Side-chain edits to a minibinder against a snake toxin-like domain

The target was a snake toxin/toxin-like domain-containing protein from Elopomorpha.

Target sequence: MGSFTLTLSVLVISCYVAQALKCYHCPFNTTCDPPEVMECGYLETWCIRIAIHSMNVGGTIQRCAKEAECSGEKHLPQLVEKHCCDTDLCN

Starting minibinder sequence: NPAVDELEQIAREIEAAINAGDEDNSGIHSEIANWILGNLDRLEREARRGLREGSEESPAELRRTLRKIERVRRLARRLLRILARIMARQNQ

All structures and outcomes described here were computed, and none was measured.

The first step made the edit I28T in the second helix of the starting design, which served as the initial reference, and the modelled interface deteriorated. The binder's Ile28 had packed against target Ile50. Threonine kept that contact and added hydrogen bonding to target Glu69, so the loss may mean that a polar interaction was poor compensation for a smaller nonpolar surface. The edit was discarded.

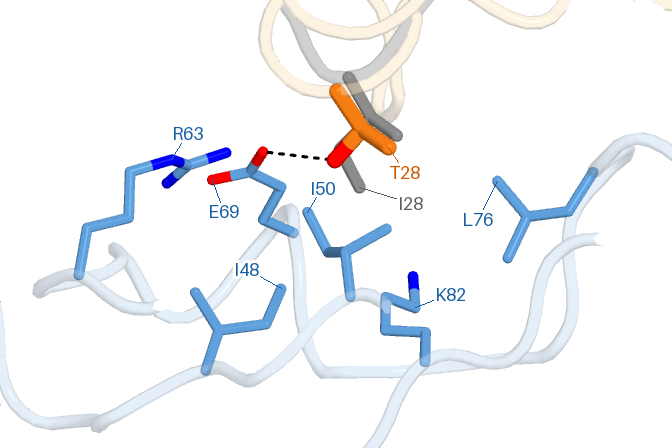
The I28T edit beside target Ile50 and Glu69, with the old side chain in gray, the new one in orange and target residues in blue. These views use one predicted model apiece and draw its polar contacts as dashes; the description keeps to bonds found in a majority of the models.

E31W, in the same helix, produced a large predicted loss. The binder's Glu31 had lain against target Phe28, Ile61 and Arg63, forming a salt bridge with the arginine. Tryptophan still reached the two hydrophobic residues but no longer engaged Arg63. Removal of the charge pair was the likeliest cause, and the reference kept its glutamate.

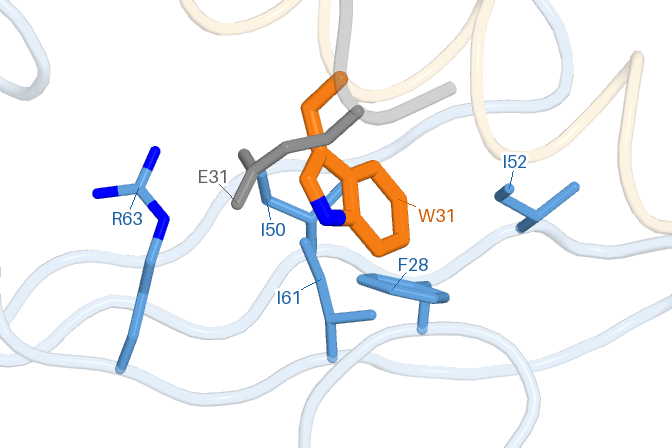
The E31W edit with target Phe28, Ile61 and Arg63.

When H29V and E31L were made together, computed binding went down sharply. The binder's His29 had donated a hydrogen bond to the backbone of target His75, whereas valine only grazed target Leu76. Leucine at position 31, like tryptophan, retained target Phe28 and Ile61 and gave up the salt bridge. The result was consistent with a need for the acid, although the simultaneous loss of histidine prevented a division of the cost. Neither edit was kept.

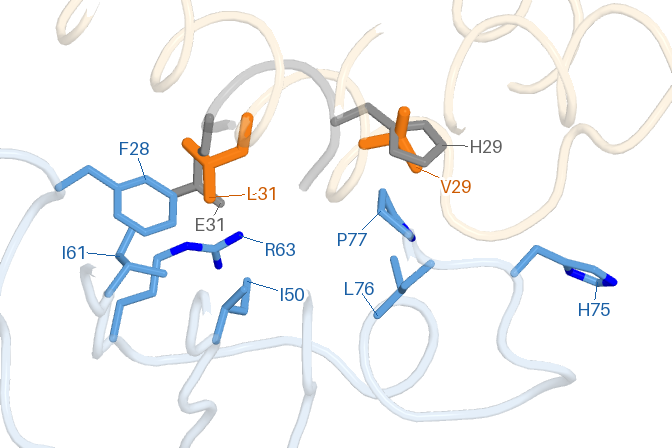
The H29V and E31L edits among target Phe28, Ile61, Arg63, His75 and Leu76.

The next step combined I10F and E13M in the first helix, and the modelled interface deteriorated. The binder's Ile10 had rested on target Pro77 and Leu79; phenylalanine left the proline and spread across target Ile52, Ser54, Leu79 and Val80. Methionine stayed on Pro77 but could not reproduce the hydrogen bond from the binder's Glu13 to the backbone of target Gln78. Broader packing perhaps failed to make up for a disturbed fit along this target loop, and the pair was dropped.

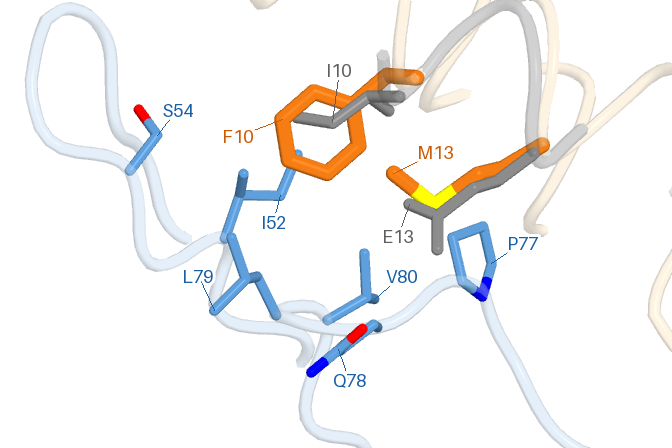
The I10F and E13M edits with target Ile52, Ser54 and the stretch from Pro77 to Val80.

S26A and G27A, near the beginning of the second helix, brought a predicted gain. Neither original residue had a persistent contact with the target. Afterwards the binder's Ala26 still had none, and Ala27 merely brushed target Arg63 and Glu69, so direct contacts explained little. Alanine favors helix formation more than serine or glycine does, and the pair may have steadied the segment carrying binder residues 28, 29 and 31. Their separate contributions were unknown, and both entered the new reference.

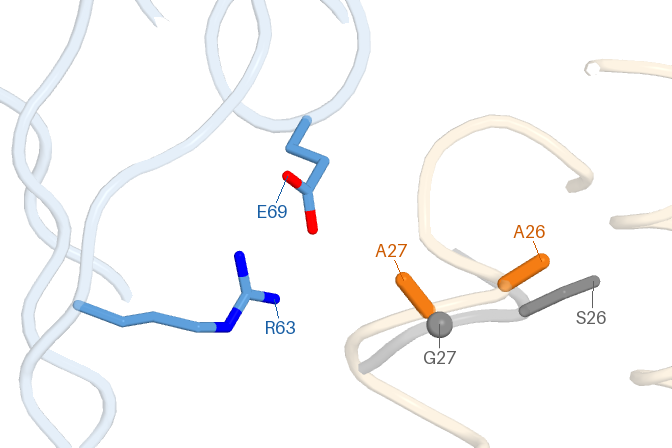
The S26A and G27A edits, shown with target Arg63 and Glu69.

R42I, farther along that helix, left computed binding essentially unchanged. The binder's Arg42 had only skimmed target Val57, and isoleucine made no lasting contact. Elsewhere the binder's Glu6 exchanged its interactions with target Asn56 for packing on Ser54 and Leu79. The arginine appeared to contribute little in this setting, but the reference was not altered.

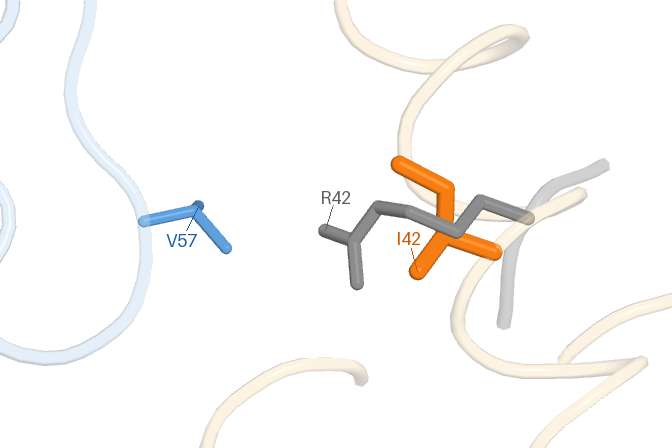
The R42I edit near target Val57.

With P2A, at the start of the first helix, there was again no appreciable predicted change. Proline and alanine each made only glancing contact with target Asn56, as expected of a position on the fringe of the site. The edit was not carried forward.

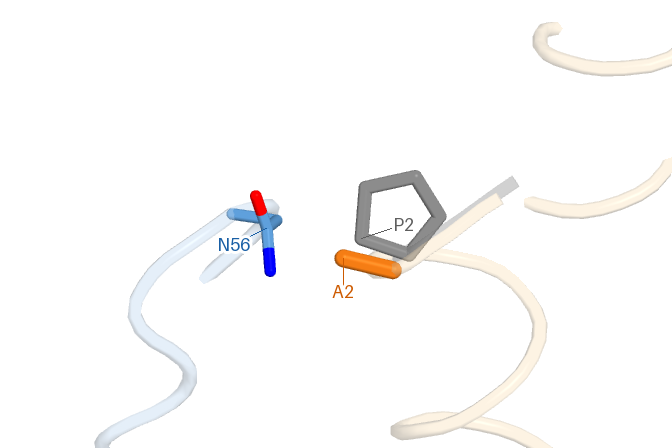
The P2A edit near target Asn56.

The first-helix pair E6F and I10M gave a predicted loss. The binder's Glu6 had formed hydrogen bonds with target Ser54 and Asn56, and phenylalanine replaced these with packing on target Ile52, Ser54, Val57 and Leu79. Methionine at position 10 kept target Pro77 and also reached Ile52. The missing hydrogen bonds may have mattered, but so may the removal of the binder's Ile10, which this step shared with the earlier I10F design. Both edits were set aside.

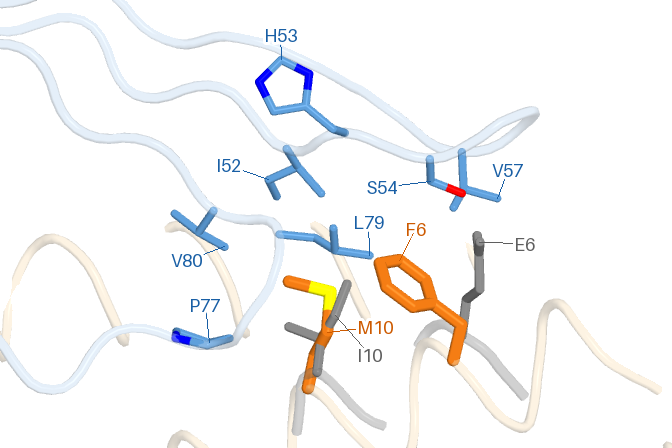
The E6F and I10M edits with target Ile52, Ser54, Val57, Pro77 and Leu79.

The modelled interface deteriorated markedly with E13R and I28L. Arginine at binder position 13 preserved packing on target Pro77 and Gln78 and still formed a hydrogen bond to Gln78, though no longer to its backbone. In the current reference the binder's Ile28 touched target Ile48, Ile50 and Lys82, whereas leucine reached only Ile50. The binder's Ile14, Asp22 and Asn25 also lost their packing on target Pro77, Lys74 and Leu76, respectively. This suggested a general loosening along the loop that could not be assigned to either edit alone, and the reference stood.

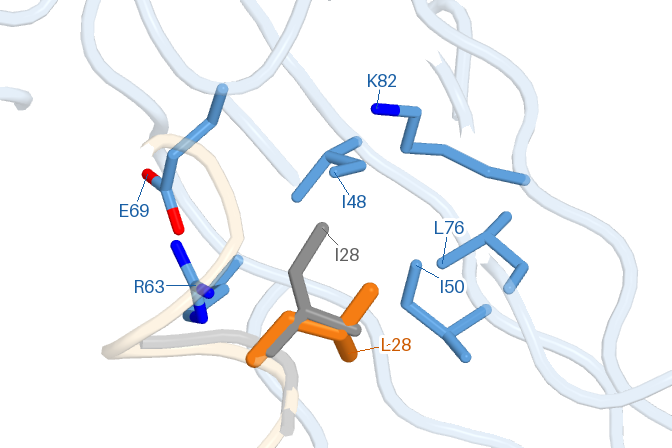
The I28L edit with target Ile48, Ile50 and Lys82.

D22Y, in the loop between the first two helices, was paired with I28Y, and the result was a large predicted loss. The binder's Asp22 had packed on target Lys74 and His75 and hydrogen-bonded to the His75 backbone; tyrosine retained only the packing on His75. At binder position 28, tyrosine traded target Ile48 for Leu76, while the nearby Glu31 lost contact with target Ile61. Crowding by the rings and the missing backbone bond were both plausible causes. Neither edit was retained.

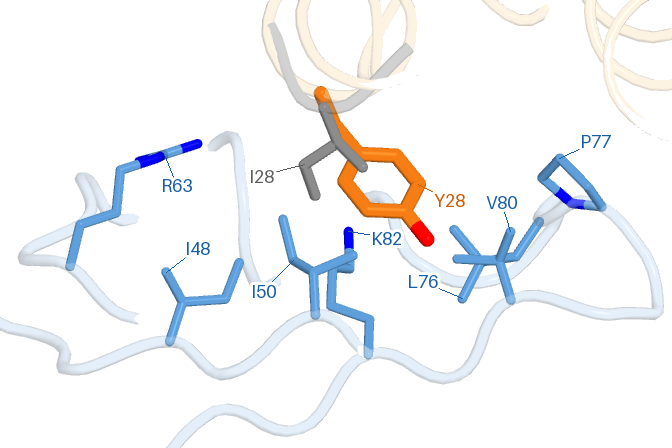
The I28Y edit with target Ile48, Ile50, Leu76 and Lys82.

Computed binding held roughly level after N39R in the second helix. Asparagine and arginine both packed on target Val57, and the added charge found no partner. Small rearrangements around the binder's Glu6 and Trp35 had no evident net effect, so the reference kept Asn39.

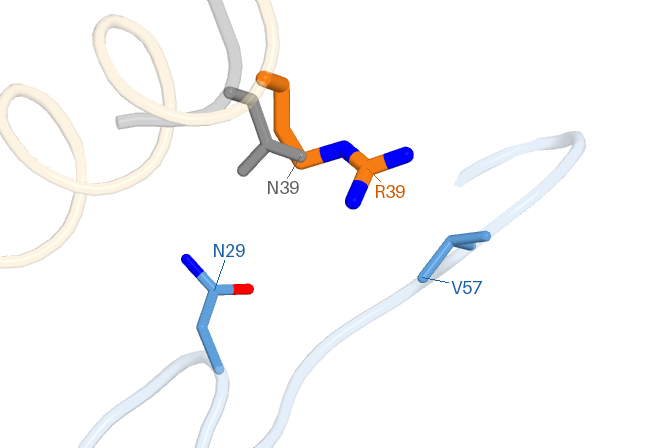
The N39R edit with target Asn29 and Val57.

The following step made W35H, also in the second helix, and the modelled interface improved. The binder's Trp35 had covered target Phe28, Ile52, Val57 and Gly58 and formed a hydrogen bond with Asn29. Histidine preserved the packing on Phe28 and Ile52 and the bond to Asn29, while exchanging the other contacts for a hydrogen bond to the Val57 backbone. The binder's Arg42 also gained a bond to the backbone of target Asn56. The smaller ring, whose two nitrogens can both take part in hydrogen bonds, probably suited a site where hydrophobic side chains border exposed backbone. This design became the reference.

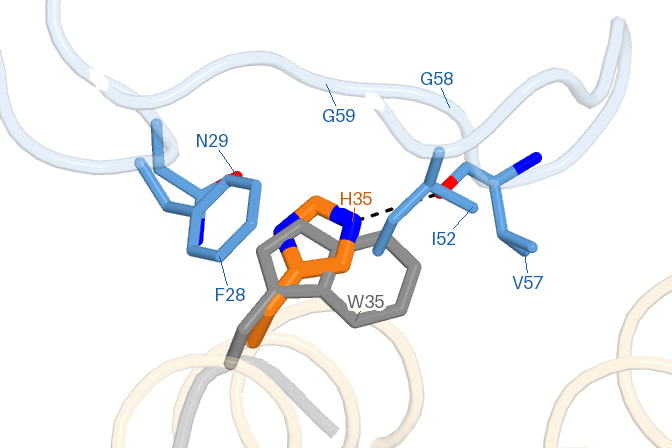
The W35H edit with target Phe28, Asn29, Ile52, Val57 and Gly58.

N39Q made little difference to computed binding. Glutamine kept the packing of the binder's Asn39 on target Val57 and extended far enough to form a hydrogen bond with target Asn29. A bond at an exposed edge competes with water, which may explain the lack of benefit. The edit was not adopted.

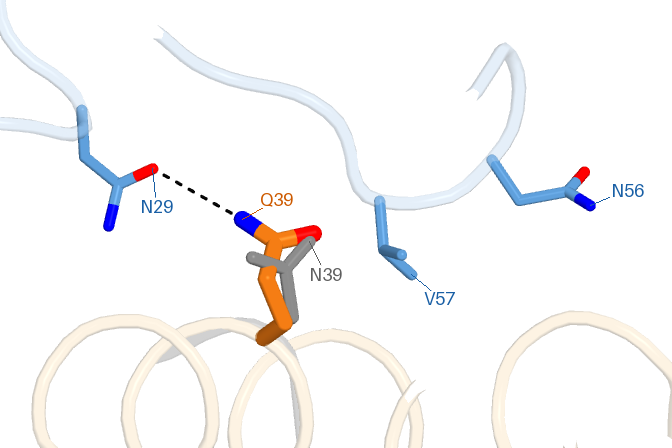
The N39Q edit with target Asn29 and Val57.

At the neighboring binder position, G38Y yielded neither a clear predicted gain nor a loss. Glycine had made no sustained contact, and tyrosine packed against target Asn29. There seemed to be room for a ring but little reward for it, and glycine remained.

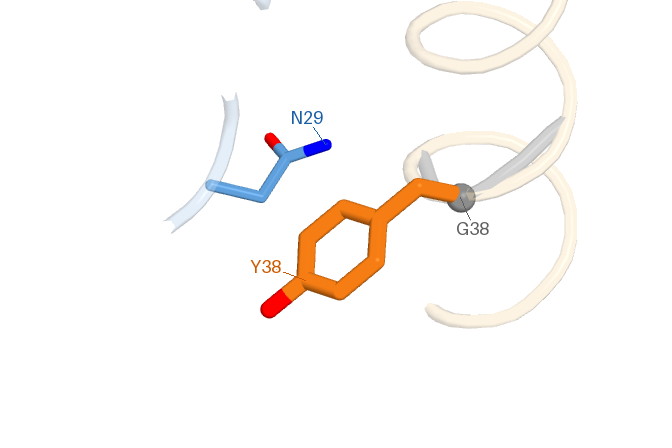
The G38Y edit beside target Asn29.

The modelled interface was likewise about the same with G38V and K68Q. Valine reached target Asn29 as tyrosine had, while binder position 68, in the third helix, had no regular contact with the target as either lysine or glutamine. The step reinforced the impression that packing on Asn29 added little, and both edits were dropped.

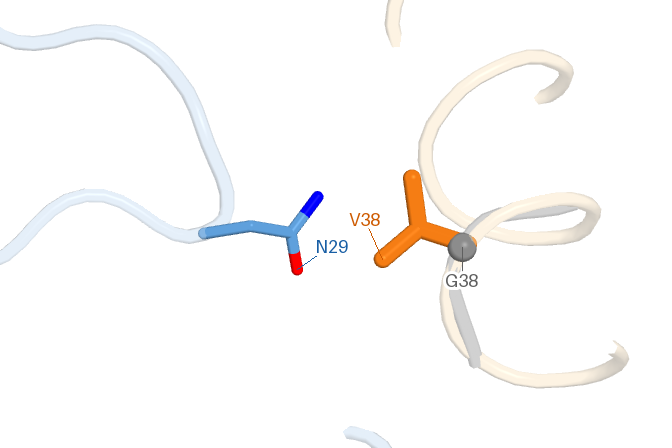
The G38V edit beside target Asn29.

E13P together with I28M left computed binding close to that of the reference. Proline stayed against target Pro77 but lacked the bond from the binder's Glu13 to the Gln78 backbone. Methionine kept target Ile50 and added Leu76. The binder's Ile10 and Ile14 gained packing on target Leu79 and Pro77, while its Ala17, Asp22 and Asn25 lost packing around target His75 and Leu76. These shifts may have offset one another, and the contacts did not reveal why a helix-disfavoring proline was tolerated. The reference was unchanged.

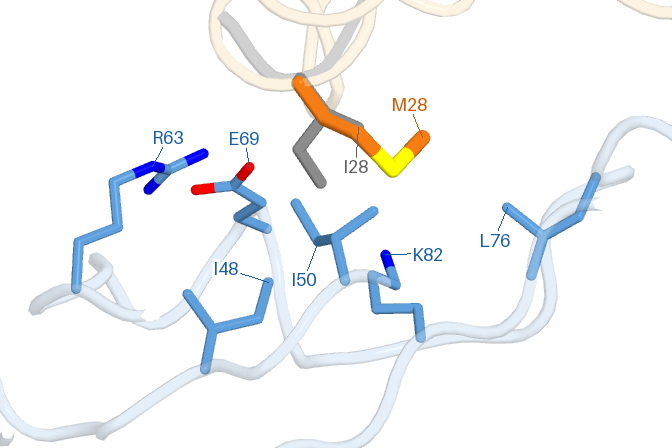
The I28M edit with target Ile50 and Leu76.

The best design overall therefore carried S26A, G27A and W35H. It represented a large predicted gain over the starting design, and its interface was modelled with confidence.

Final minibinder sequence: NPAVDELEQIAREIEAAINAGDEDNAAIHSEIANHILGNLDRLEREARRGLREGSEESPAELRRTLRKIERVRRLARRLLRILARIMARQNQ

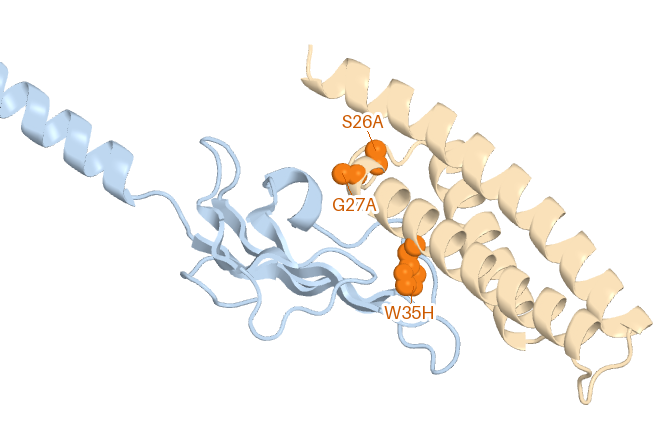
The final complex, with the target in pale blue, the binder in pale orange and the side chains that differ from the start as orange spheres.

Taken together, the predictions favored a binder whose second helix combined nonpolar packing with well-placed polar groups. At binder position 31 they favored glutamate, paired with target Arg63, and at position 35 histidine, which touched target Phe28 and Ile52 while bonding to Asn29 and the Val57 backbone. Isoleucine suited position 28 against target Ile50, with methionine tolerated in one combination, and the untested Ile32 supplied further packing on target Phe28 and Val80. Alanines at binder positions 26 and 27 were favored as a pair, possibly for helix stability.

On weaker evidence from paired edits, the predictions supported keeping the binder's Asp22 and His29 bonded to the backbone of target His75, its Ile10 on target Pro77, and its Glu6 beside target Ser54 and Asn56. The backbone bond from the binder's Glu13 appeared dispensable in at least one setting, and the edits tried at positions 2, 38, 39, 42 and 68 offered little. The changes to avoid, according to the models, were hydrophobic replacements for the acid at position 31, threonine at position 28 and, more tentatively, aromatic side chains at positions 6, 10, 22 and 28.